Biochemist: Which surface of the target does this nanobody cover? The target is an arthropod CRAL-TRIO domain-containing protein.

Target sequence: MANESIARLRQMFEDEIANNADLYHSIDIERVRTEDWQVKRFLLDQPDMDEKKAFDNLCKALQWKKSFGVHDRTDQSFPKEFWELNSVEIYGRDNENRIIQWELYRNQRTFPELNDITRQFISHCLERVDRTAGEDGFIIITDSNGAGLANVDMDVARYKISIIDYYPGGLRGQYVIDLPWLLNAAFKIILSFMSERLKKIVSTMKSNELSKCVDSKFIPVCLGGTREKNAFPNDLIPLDQHSSLNLSEQFLDRFYKLHKLPRPRKM

Starting nanobody: QLQLVESGGGLVQAGGSLRLSCTASGSTYPSGWFRQGPGKEREFVAYIYSYSGSTYYADSVKGRFTISRDNAKNTLYLQMNSLKSEDTAVYYCAAADEDDDGSDVWGKGTRVTVSS

Computed backbone of the complex, before any changes:
């Protein structure tokens, strides 16, 4: 039954790429052929496992990955400061054995000069955690303590929400920790961008409640746990050394000054 | 120190219009309007992102209020049309102090009273 639907969707995809292969990345073509989850997730996302709708959504997701260049990037494509300022880490599992991605909001700033690469980073981190988690799924734990108006970007939030549907069944929960009262309305607006299904898995929580669902050894010290080490990728390059971004010296000086960081290349 | 000064409040009849202004003393642009009605907690009204110009509104004011800004004057505006008695509040503008630590700064507020 599910296996027969998977086989039918695979055949429909072979027919699709016979004339439209250039719309798809070879990595995704191979995943459709060899990984049942890559197909099954779109079927399970549909009421009554509607195969036509599942297939349309599969194609839309994979065309988006191709056109946006999701597979063209690595961890090192993104500035060291993106990982460290936002504390983006995959570390540990919750009590339901789901992979945890950690995030931090209080250092996030919007810069027009970084608009495209910020969206690329969001999609990269989503692809990365989804591949790590597989069919077991993942959760996101977001530390919002100390965040204010400068740390919320509704356009970025809308973008992140818009691409979650390309990874159906991946995100199983998101917990926003210690949300400041000032941002309650912003959070409500962000919830209004979400499907009813997504709203049901996104909630706020106090840091002292986190140990009820995550072992303290995985919880960062700043959230009341015992984890001291970081889980950032290796060999990251600072923003001012990403010459392909063509960032002005004036912008780079402002970026490092705003974040109170020494400029790595400034002599 | 970033300072925000609101103006344009006053008494207006229901169905009328007012335009609020918020001028910032520093290089940081004001970005949002909040309000506090009698016996209520402070609530969000409208927000504009300086870089994209994207605007967001509370459901209670959508279609009636318009947020805008004039970068040359370092001023944030709130055009309030079709005012209702429920819009009676002290209106505050807010910004992040990007010349310092990015902490949130509030104006002292301007009072809007909508009479029937």
């Amino acid at each position: 039954m599910a296996n027969e639907s998977i086989a039918r969707l695979r055949q429909m995809f072979e027919d699709e790429i016979a004339n439209n292969a250039d719309l798809y990345h070879s990595i995704d073509i191979e995943r459709v052929r060899t990984e049942d989850w890559q197909v099954k997730r779109f079927l399970l996302d549909q009421p009554d496992m509607d195969e036509k709708k599942a297939f349309d959504n599969l194609c839309k997701a994979l065309q988006w990955k191709k056109s946006f260049g999701v597979h063209d990037r690595t961890d090192q494509s993104f500035p060291k400061e993106f990982w460290e300022l936002n504390s983006v880490e995959i570390y540990g599992r919750d009590n339901e054995n789901r992979i945890i991605q950690w995030e931090l909001y209080r250092n996030q700033r919007t810069f027009p000069e970084l608009n495209d690469i910020t969206r690329q980073f969001i999609s990269h981190c989503l692809e990365r955690v989804d591949r790590t988690a597989g069919e077991d799924g993942f959760i996101i734990i977001t530390d919002s303590n100390g965040a204010g108006l400068a740390n919320v970007d509704m356009d970025v939030a809308r973008y992140k929400i818009s691409i979650i549907d390309y990874y159906p069944g991946g995100l199983r929960g998101q917990y926003v920790i210690d949300l400041p009262w000032l941002l309650n309305a912003a959070f409500k607006i962000i919830l209004s961008f979400m499907s009813e299904r997504l709203k049901k898995i996104v909630s706020t929580m106090k840091s002292n409640e986190l140990s009820k669902c995550v072992d303290s050894k995985f919880i960062p010290v700043c959230l009341g746990g015992t984890r001291e080490k970081n889980a950032f990728p290796n060999d990251l390059i600072p923003l001012d050394q990403h010459s392909s971004l063509n960032l002005s010296e004036q912008f780079l000086d402002r970026f490092y000054k705003l974040h109170k960081l020494p400029r790595p290349r400034k002599m | 120190q970033l300072q925000l000064v609101e103006s344009g409040g006053g008494l207006v009849q229901a169905g009328g219009s007012l335009r609020l202004s918020c001028t910032a003393s520093g290089s940081t642009y004001p970005s949002g309007w909040f309000r506090q009605g009698p016996g209520k907690e402070r609530e969000f009204v409208a927000y504009i992102y300086s870089y994209s110009g994207s605007t967001y509104y509370a459901d209670s004011v959508k279609g009636r209020f318009t947020i805008s800004r004039d970068n040359a004057k370092n001023t944030l505006y709130l055009q309030m049309n079709s005012l209702k008695s429920e819009d009676t509040a002290v209106y505050y503008c807010a910004a992040a102090d990007e010349d310092d630590d990015g902490s949130d700064v509030w104006g002292k507020g301007t009072r809007v009273t909508v009479s029937s």

Structural biologist: It covers a hydrophobic patch formed by the target's loop residues L149, A150 and V152 and helical residues M154, W181, L182, A185, I189 and F193, along with the charged R109 and D155. Every structure and every verdict on binding here comes from computation, not experiment. Numbering runs sequentially along each chain, without an antibody scheme.

Biochemist: Call the best design so far the template, beginning with this one. What happens with G to W at position 102?

Structural biologist: The binder's G102 only grazes target R109 and A150. The swap is predicted to impair binding severely. No reliable pose emerges, so I can only suggest that the loop needs glycine's small size or flexibility.

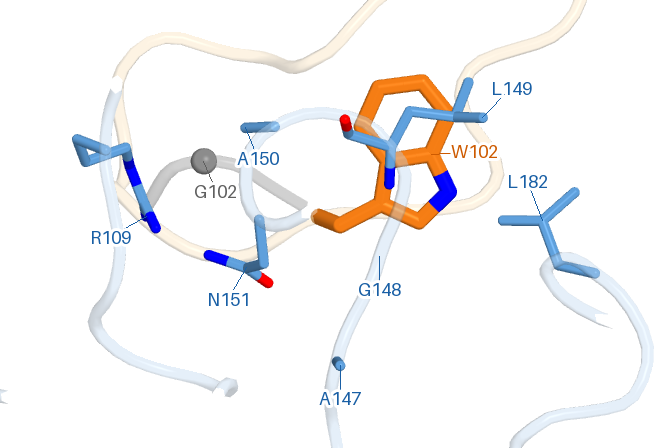
G to W at position 102 near target R109 and A150, with the old side chain gray, the new one orange and target residues blue. Throughout, dashed lines are the polar contacts of just the one model drawn; the description keeps to bonds found in a majority of the models.

Biochemist: What about S to R at position 54 with A to I at position 94?

Structural biologist: The binder's S54 hydrogen-bonds to target D155, and its A94 just brushes target L149. This design ranks lower than the template. The arginine forms a salt bridge with D155 and the isoleucine meets target L149 and L182, but binder A96 and D104 lose their packing against the target loop. The added bulk may shift the binder, though neither swap can be blamed alone.

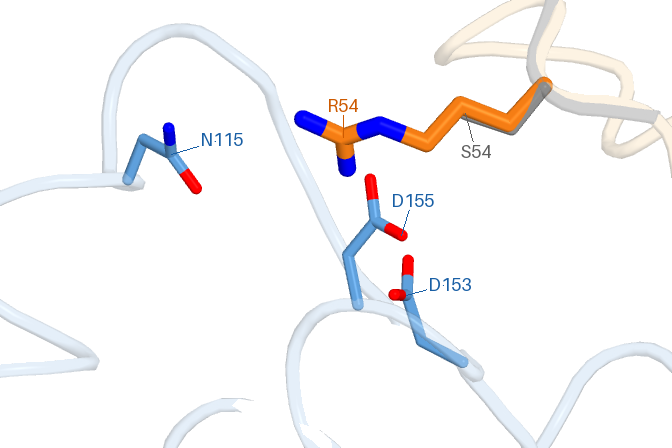
S to R at position 54, with target N115, D153 and D155.

Biochemist: And Y to I at position 49?

Structural biologist: The binder's Y49 lies against target V152, D153 and M154. The swap is predicted to impair binding. Isoleucine retains only M154, probably because a short, branched chain cannot span the surface that a ring covers.

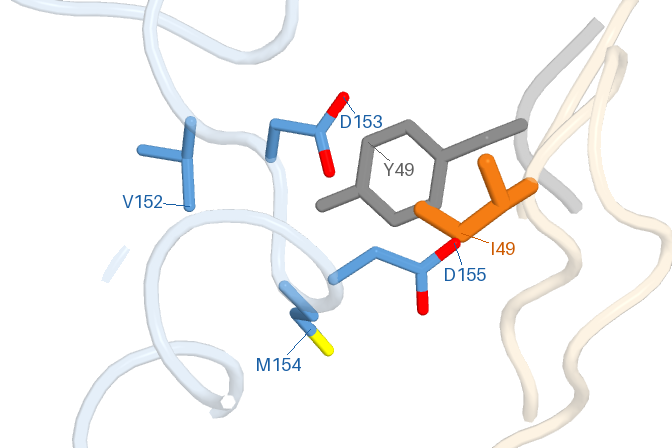
Y to I at position 49, with target V152, D153 and M154.

Biochemist: Suppose we combine Y to A at position 49 and Y to I at position 51.

Structural biologist: Binder Y49 covers that same stretch, while Y51 rests on target P112. The design ranks lower and has no dependable pose. Removing both rings plausibly costs too much packing surface, but their effects cannot be separated.

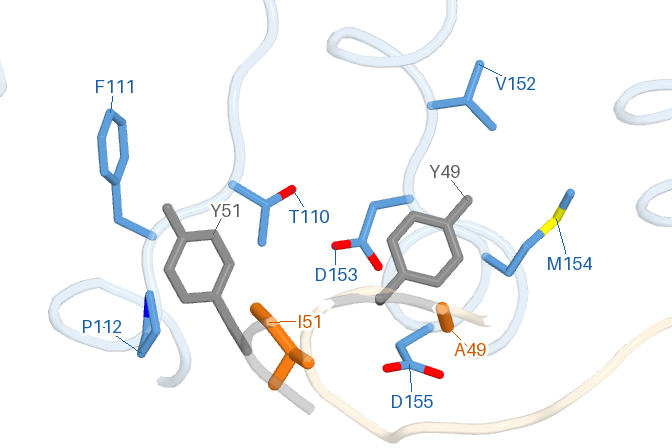
Y to A at position 49 and Y to I at position 51, with target P112, V152, D153 and M154.

Biochemist: How about Y to W at position 49 with S to R at position 52?

Structural biologist: Binder Y49 again starts on target V152 through M154, and binder S52 hydrogen-bonds to target D155. This design ranks far higher and becomes the template. The tryptophan contacts V152 and M154, and the arginine makes a salt bridge with D155, although it sits near the target's positive R119. Binder P30 gains contact with target A150, while binder Y47 and S54 lose hydrogen bonds. Either the broader ring or the charge pair could explain the gain.

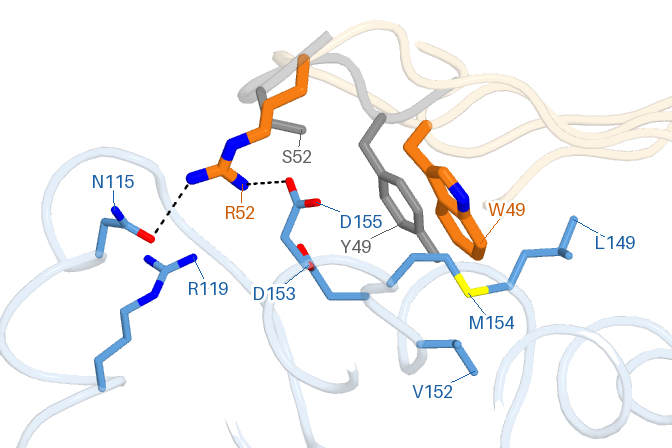
Y to W at position 49 and S to R at position 52, with target R119, V152, M154 and D155.

Biochemist: On that template, what does G to W at position 102 do?

Structural biologist: The glycine still sits at the fringe of target R109 and A150. The design ranks far lower. It cannot be placed with confidence, which suggests that the swaps carried forward make no room for a large ring here.

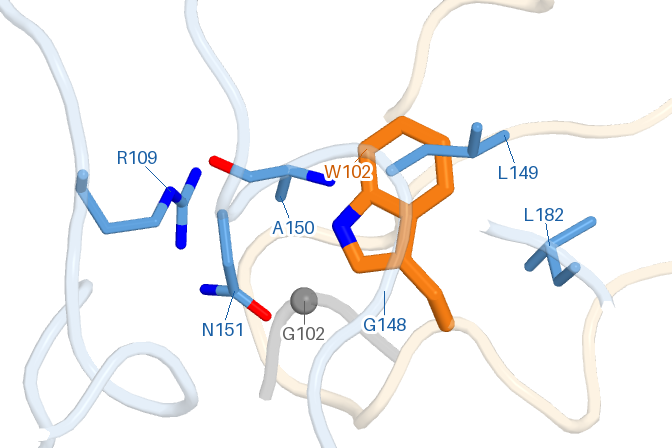
G to W at position 102, with target R109, A150 and N151.

Biochemist: And R to S at position 52, restoring the original residue?

Structural biologist: Binder R52 pairs with target D155 while lying close to target R119. The reversal is predicted to improve binding, and this becomes the template. Serine hydrogen-bonds to D155, presumably satisfying it without the repulsion from R119. Binder Y29 gains a hydrogen bond to target D153, and binder W49 adds contact with target I189 and a backbone-to-backbone hydrogen bond with target M154. Only W49 now differs from the start, so the gain over that design belongs to the tryptophan.

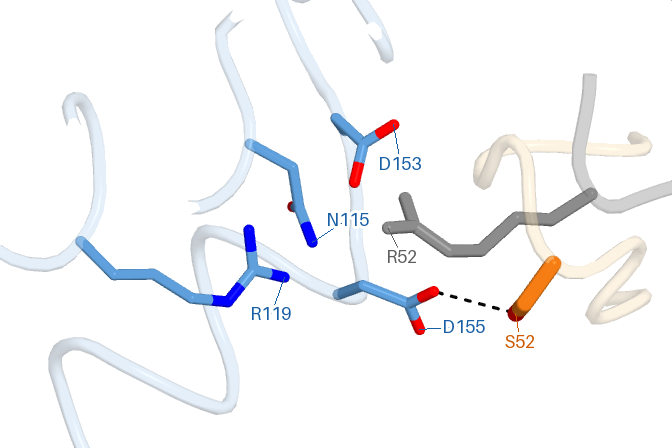
R to S at position 52, with target R119 and D155.

Biochemist: With serine back, how does G to W at position 102 fare?

Structural biologist: Here the glycine's backbone hydrogen-bonds to target R109. The swap is predicted to impair binding greatly. The new ring settles against target R106 and N107, but binder W49 loses its hold on target L149, and binder Y29 loses its bond to target D153. Accommodating the ring seems to disturb more valuable contacts.

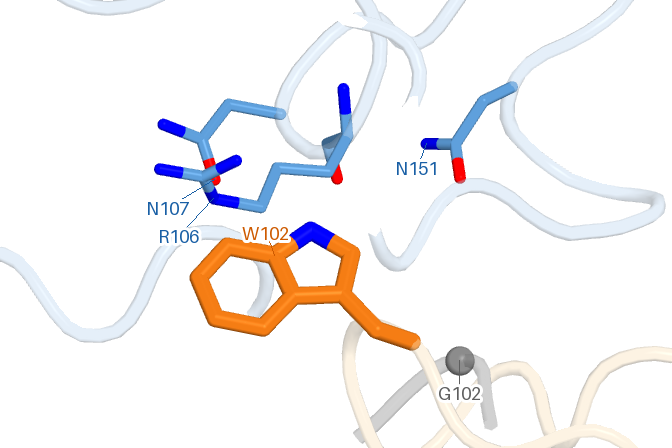
G to W at position 102, with target R106, N107 and N151.

Biochemist: What about D to W at position 97?

Structural biologist: Binder D97 makes only glancing contact with target R109. The design ranks far lower. Tryptophan lies against target R109 and L258, yet the binder loses the Y29 hydrogen bond, the P30 contact and the bond from W49 to target L149. Again, new packing appears to come at the expense of the existing fit.

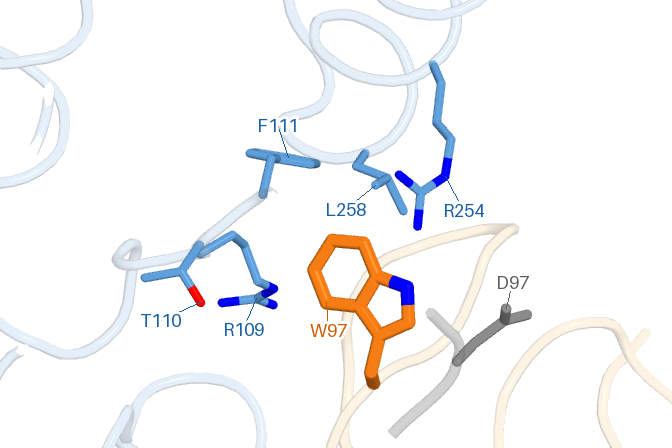
D to W at position 97, with target R109, R254 and L258.

Biochemist: And S to F at position 50?

Structural biologist: Binder S50 sits against target D155. This swap is predicted to impair binding sharply, leaving no trustworthy pose. A bulky, nonpolar ring probably fits poorly beside that carboxylate.

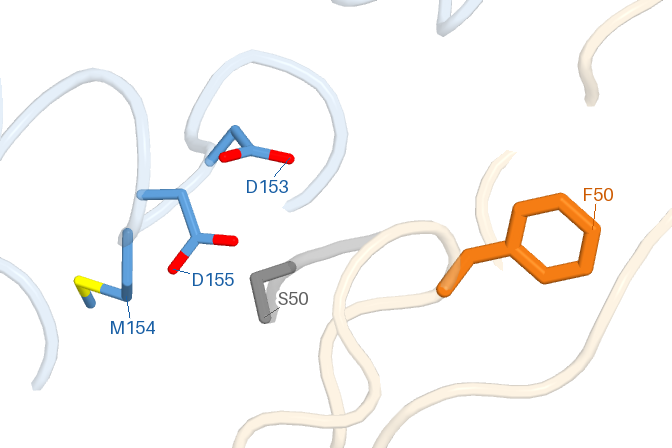
S to F at position 50, with target D153, M154 and D155.

Biochemist: What does P to G at position 30 do?

Structural biologist: The proline rests on target A150. The design ranks far lower. Glycine makes no lasting contact, and although binder Y29 picks up target T110 and A150, it gives up its hydrogen bond. Target L149 also loses its contact with binder F34 and its bond to binder W49. Proline's rigidity may hold this part of the binder in shape.

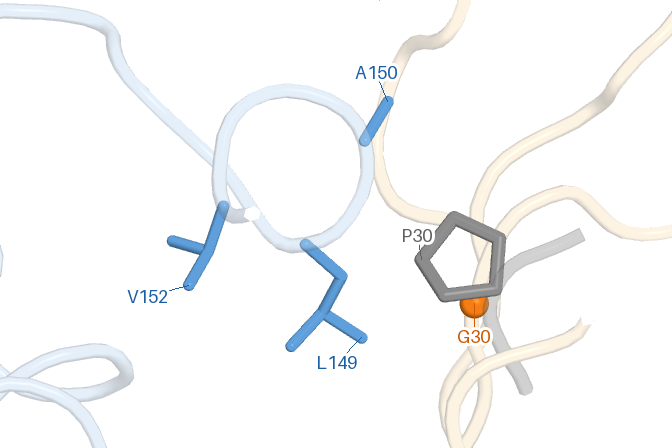
P to G at position 30, with target L149, A150 and V152.

Biochemist: How about S to F at position 50 together with G to W at position 102?

Structural biologist: The serine touches target D155, and the glycine's backbone bonds to target R109. The pair ranks far lower, with no convincing pose. Each swap is unfavorable alone, and neither appears to compensate for the other.

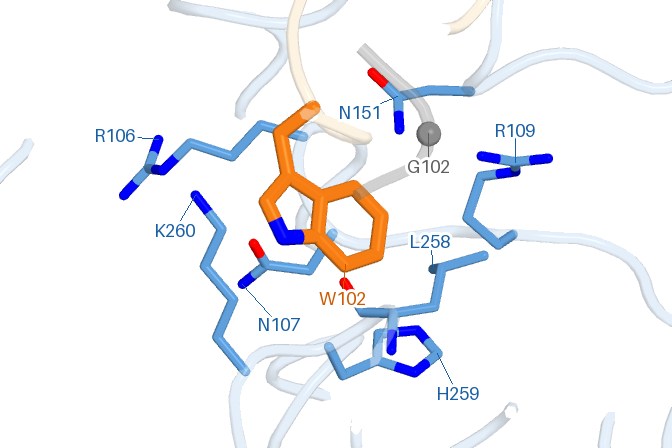
G to W at position 102, with target R106, N107 and R109.

Biochemist: And W to F at position 49?

Structural biologist: Binder W49 contacts target L149, V152, M154, A186 and I189, and hydrogen-bonds to the backbones of L149 and M154. The swap is predicted to impair binding. Phenylalanine keeps only the packing with V152 and M154, and binder F34 loses target L149 and L182. The smaller ring lacks tryptophan's reach and its hydrogen-bonding NH, which likely explains the drop.

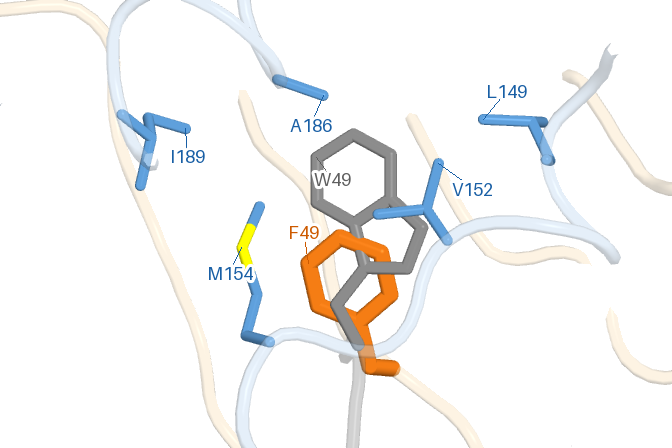
W to F at position 49, with target L149, V152, M154, A186 and I189.

Biochemist: What about S to A at position 31?

Structural biologist: Binder S31 has no consistent contact with the target. The design ranks lower. Alanine has none either, so direct contacts do not explain this. The binder's Y29, F34 and W49 each lose an interaction while its P30 and D104 gain some, hinting at an indirect shift.

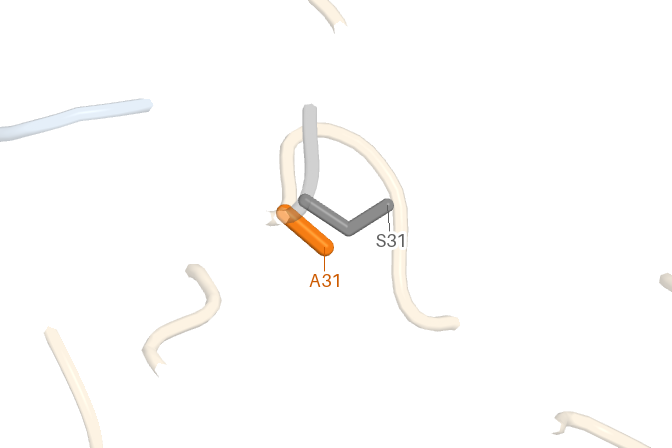
S to A at position 31, with no target residue near enough to be drawn.

Biochemist: And W to R at position 49 with S to K at position 50?

Structural biologist: The tryptophan spans the target's hydrophobic patch, and the serine adjoins target D155. This design ranks far lower and yields no reliable pose. Despite the nearby target aspartates, two long, positive side chains probably cannot replace the ring's packing, though their separate effects are unknown.

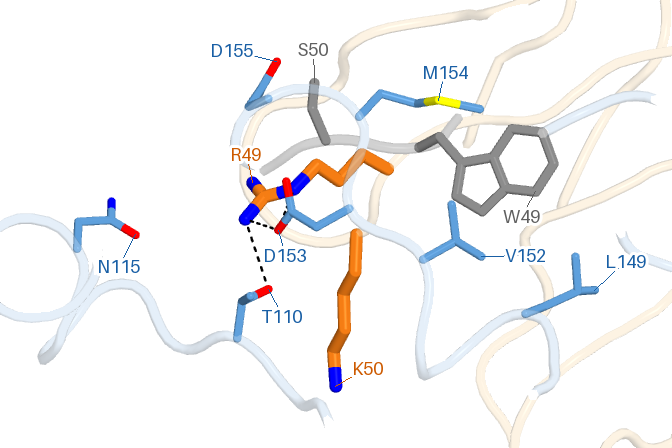
W to R at position 49 and S to K at position 50, with target L149, D153, M154 and D155.

Biochemist: Which design comes out best overall?

Structural biologist: The one whose only net swap is Y to W at position 49. It ranks far higher than the start, and its interface is predicted with confidence.

Final nanobody: QLQLVESGGGLVQAGGSLRLSCTASGSTYPSGWFRQGPGKEREFVAYIWSYSGSTYYADSVKGRFTISRDNAKNTLYLQMNSLKSEDTAVYYCAAADEDDDGSDVWGKGTRVTVSS

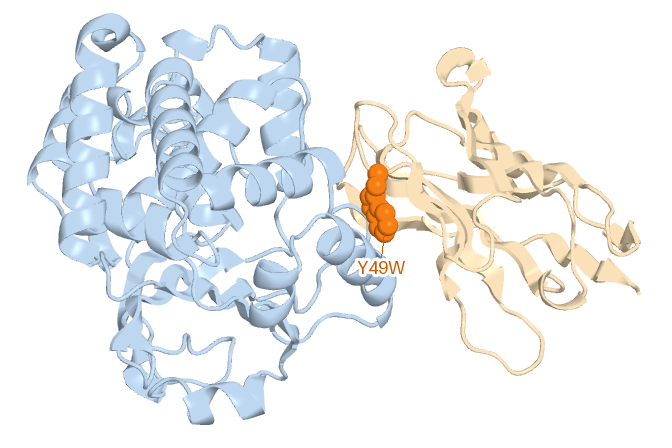
The whole final complex, with the target pale blue, the binder pale orange and the changed side chain, W49, as orange spheres.

Biochemist: So what does this target want from a binder?

Structural biologist: The predictions favor tryptophan at binder position 49, where it covers target L149, V152, M154, A186 and I189 and bonds to the target backbone. The binder's aromatic F34, F44, Y47, Y56 and W106 cover more of the hydrophobic surface, and its D104 bonds to the backbone of target L149 and A150, although no swap tests these binder positions. Near target D155, the predictions favor small, polar serines at binder positions 50 and 52, and perhaps 54. They also favor keeping the binder's rigid P30, along with S31, D97 and G102.

They argue against smaller side chains at binder position 49, arginine near target R119, and bulky rings at binder positions 50, 97 and 102. Here, an extra contact is generally not expected to help binding if it disturbs the fit along the target's stretch from L149 to D155.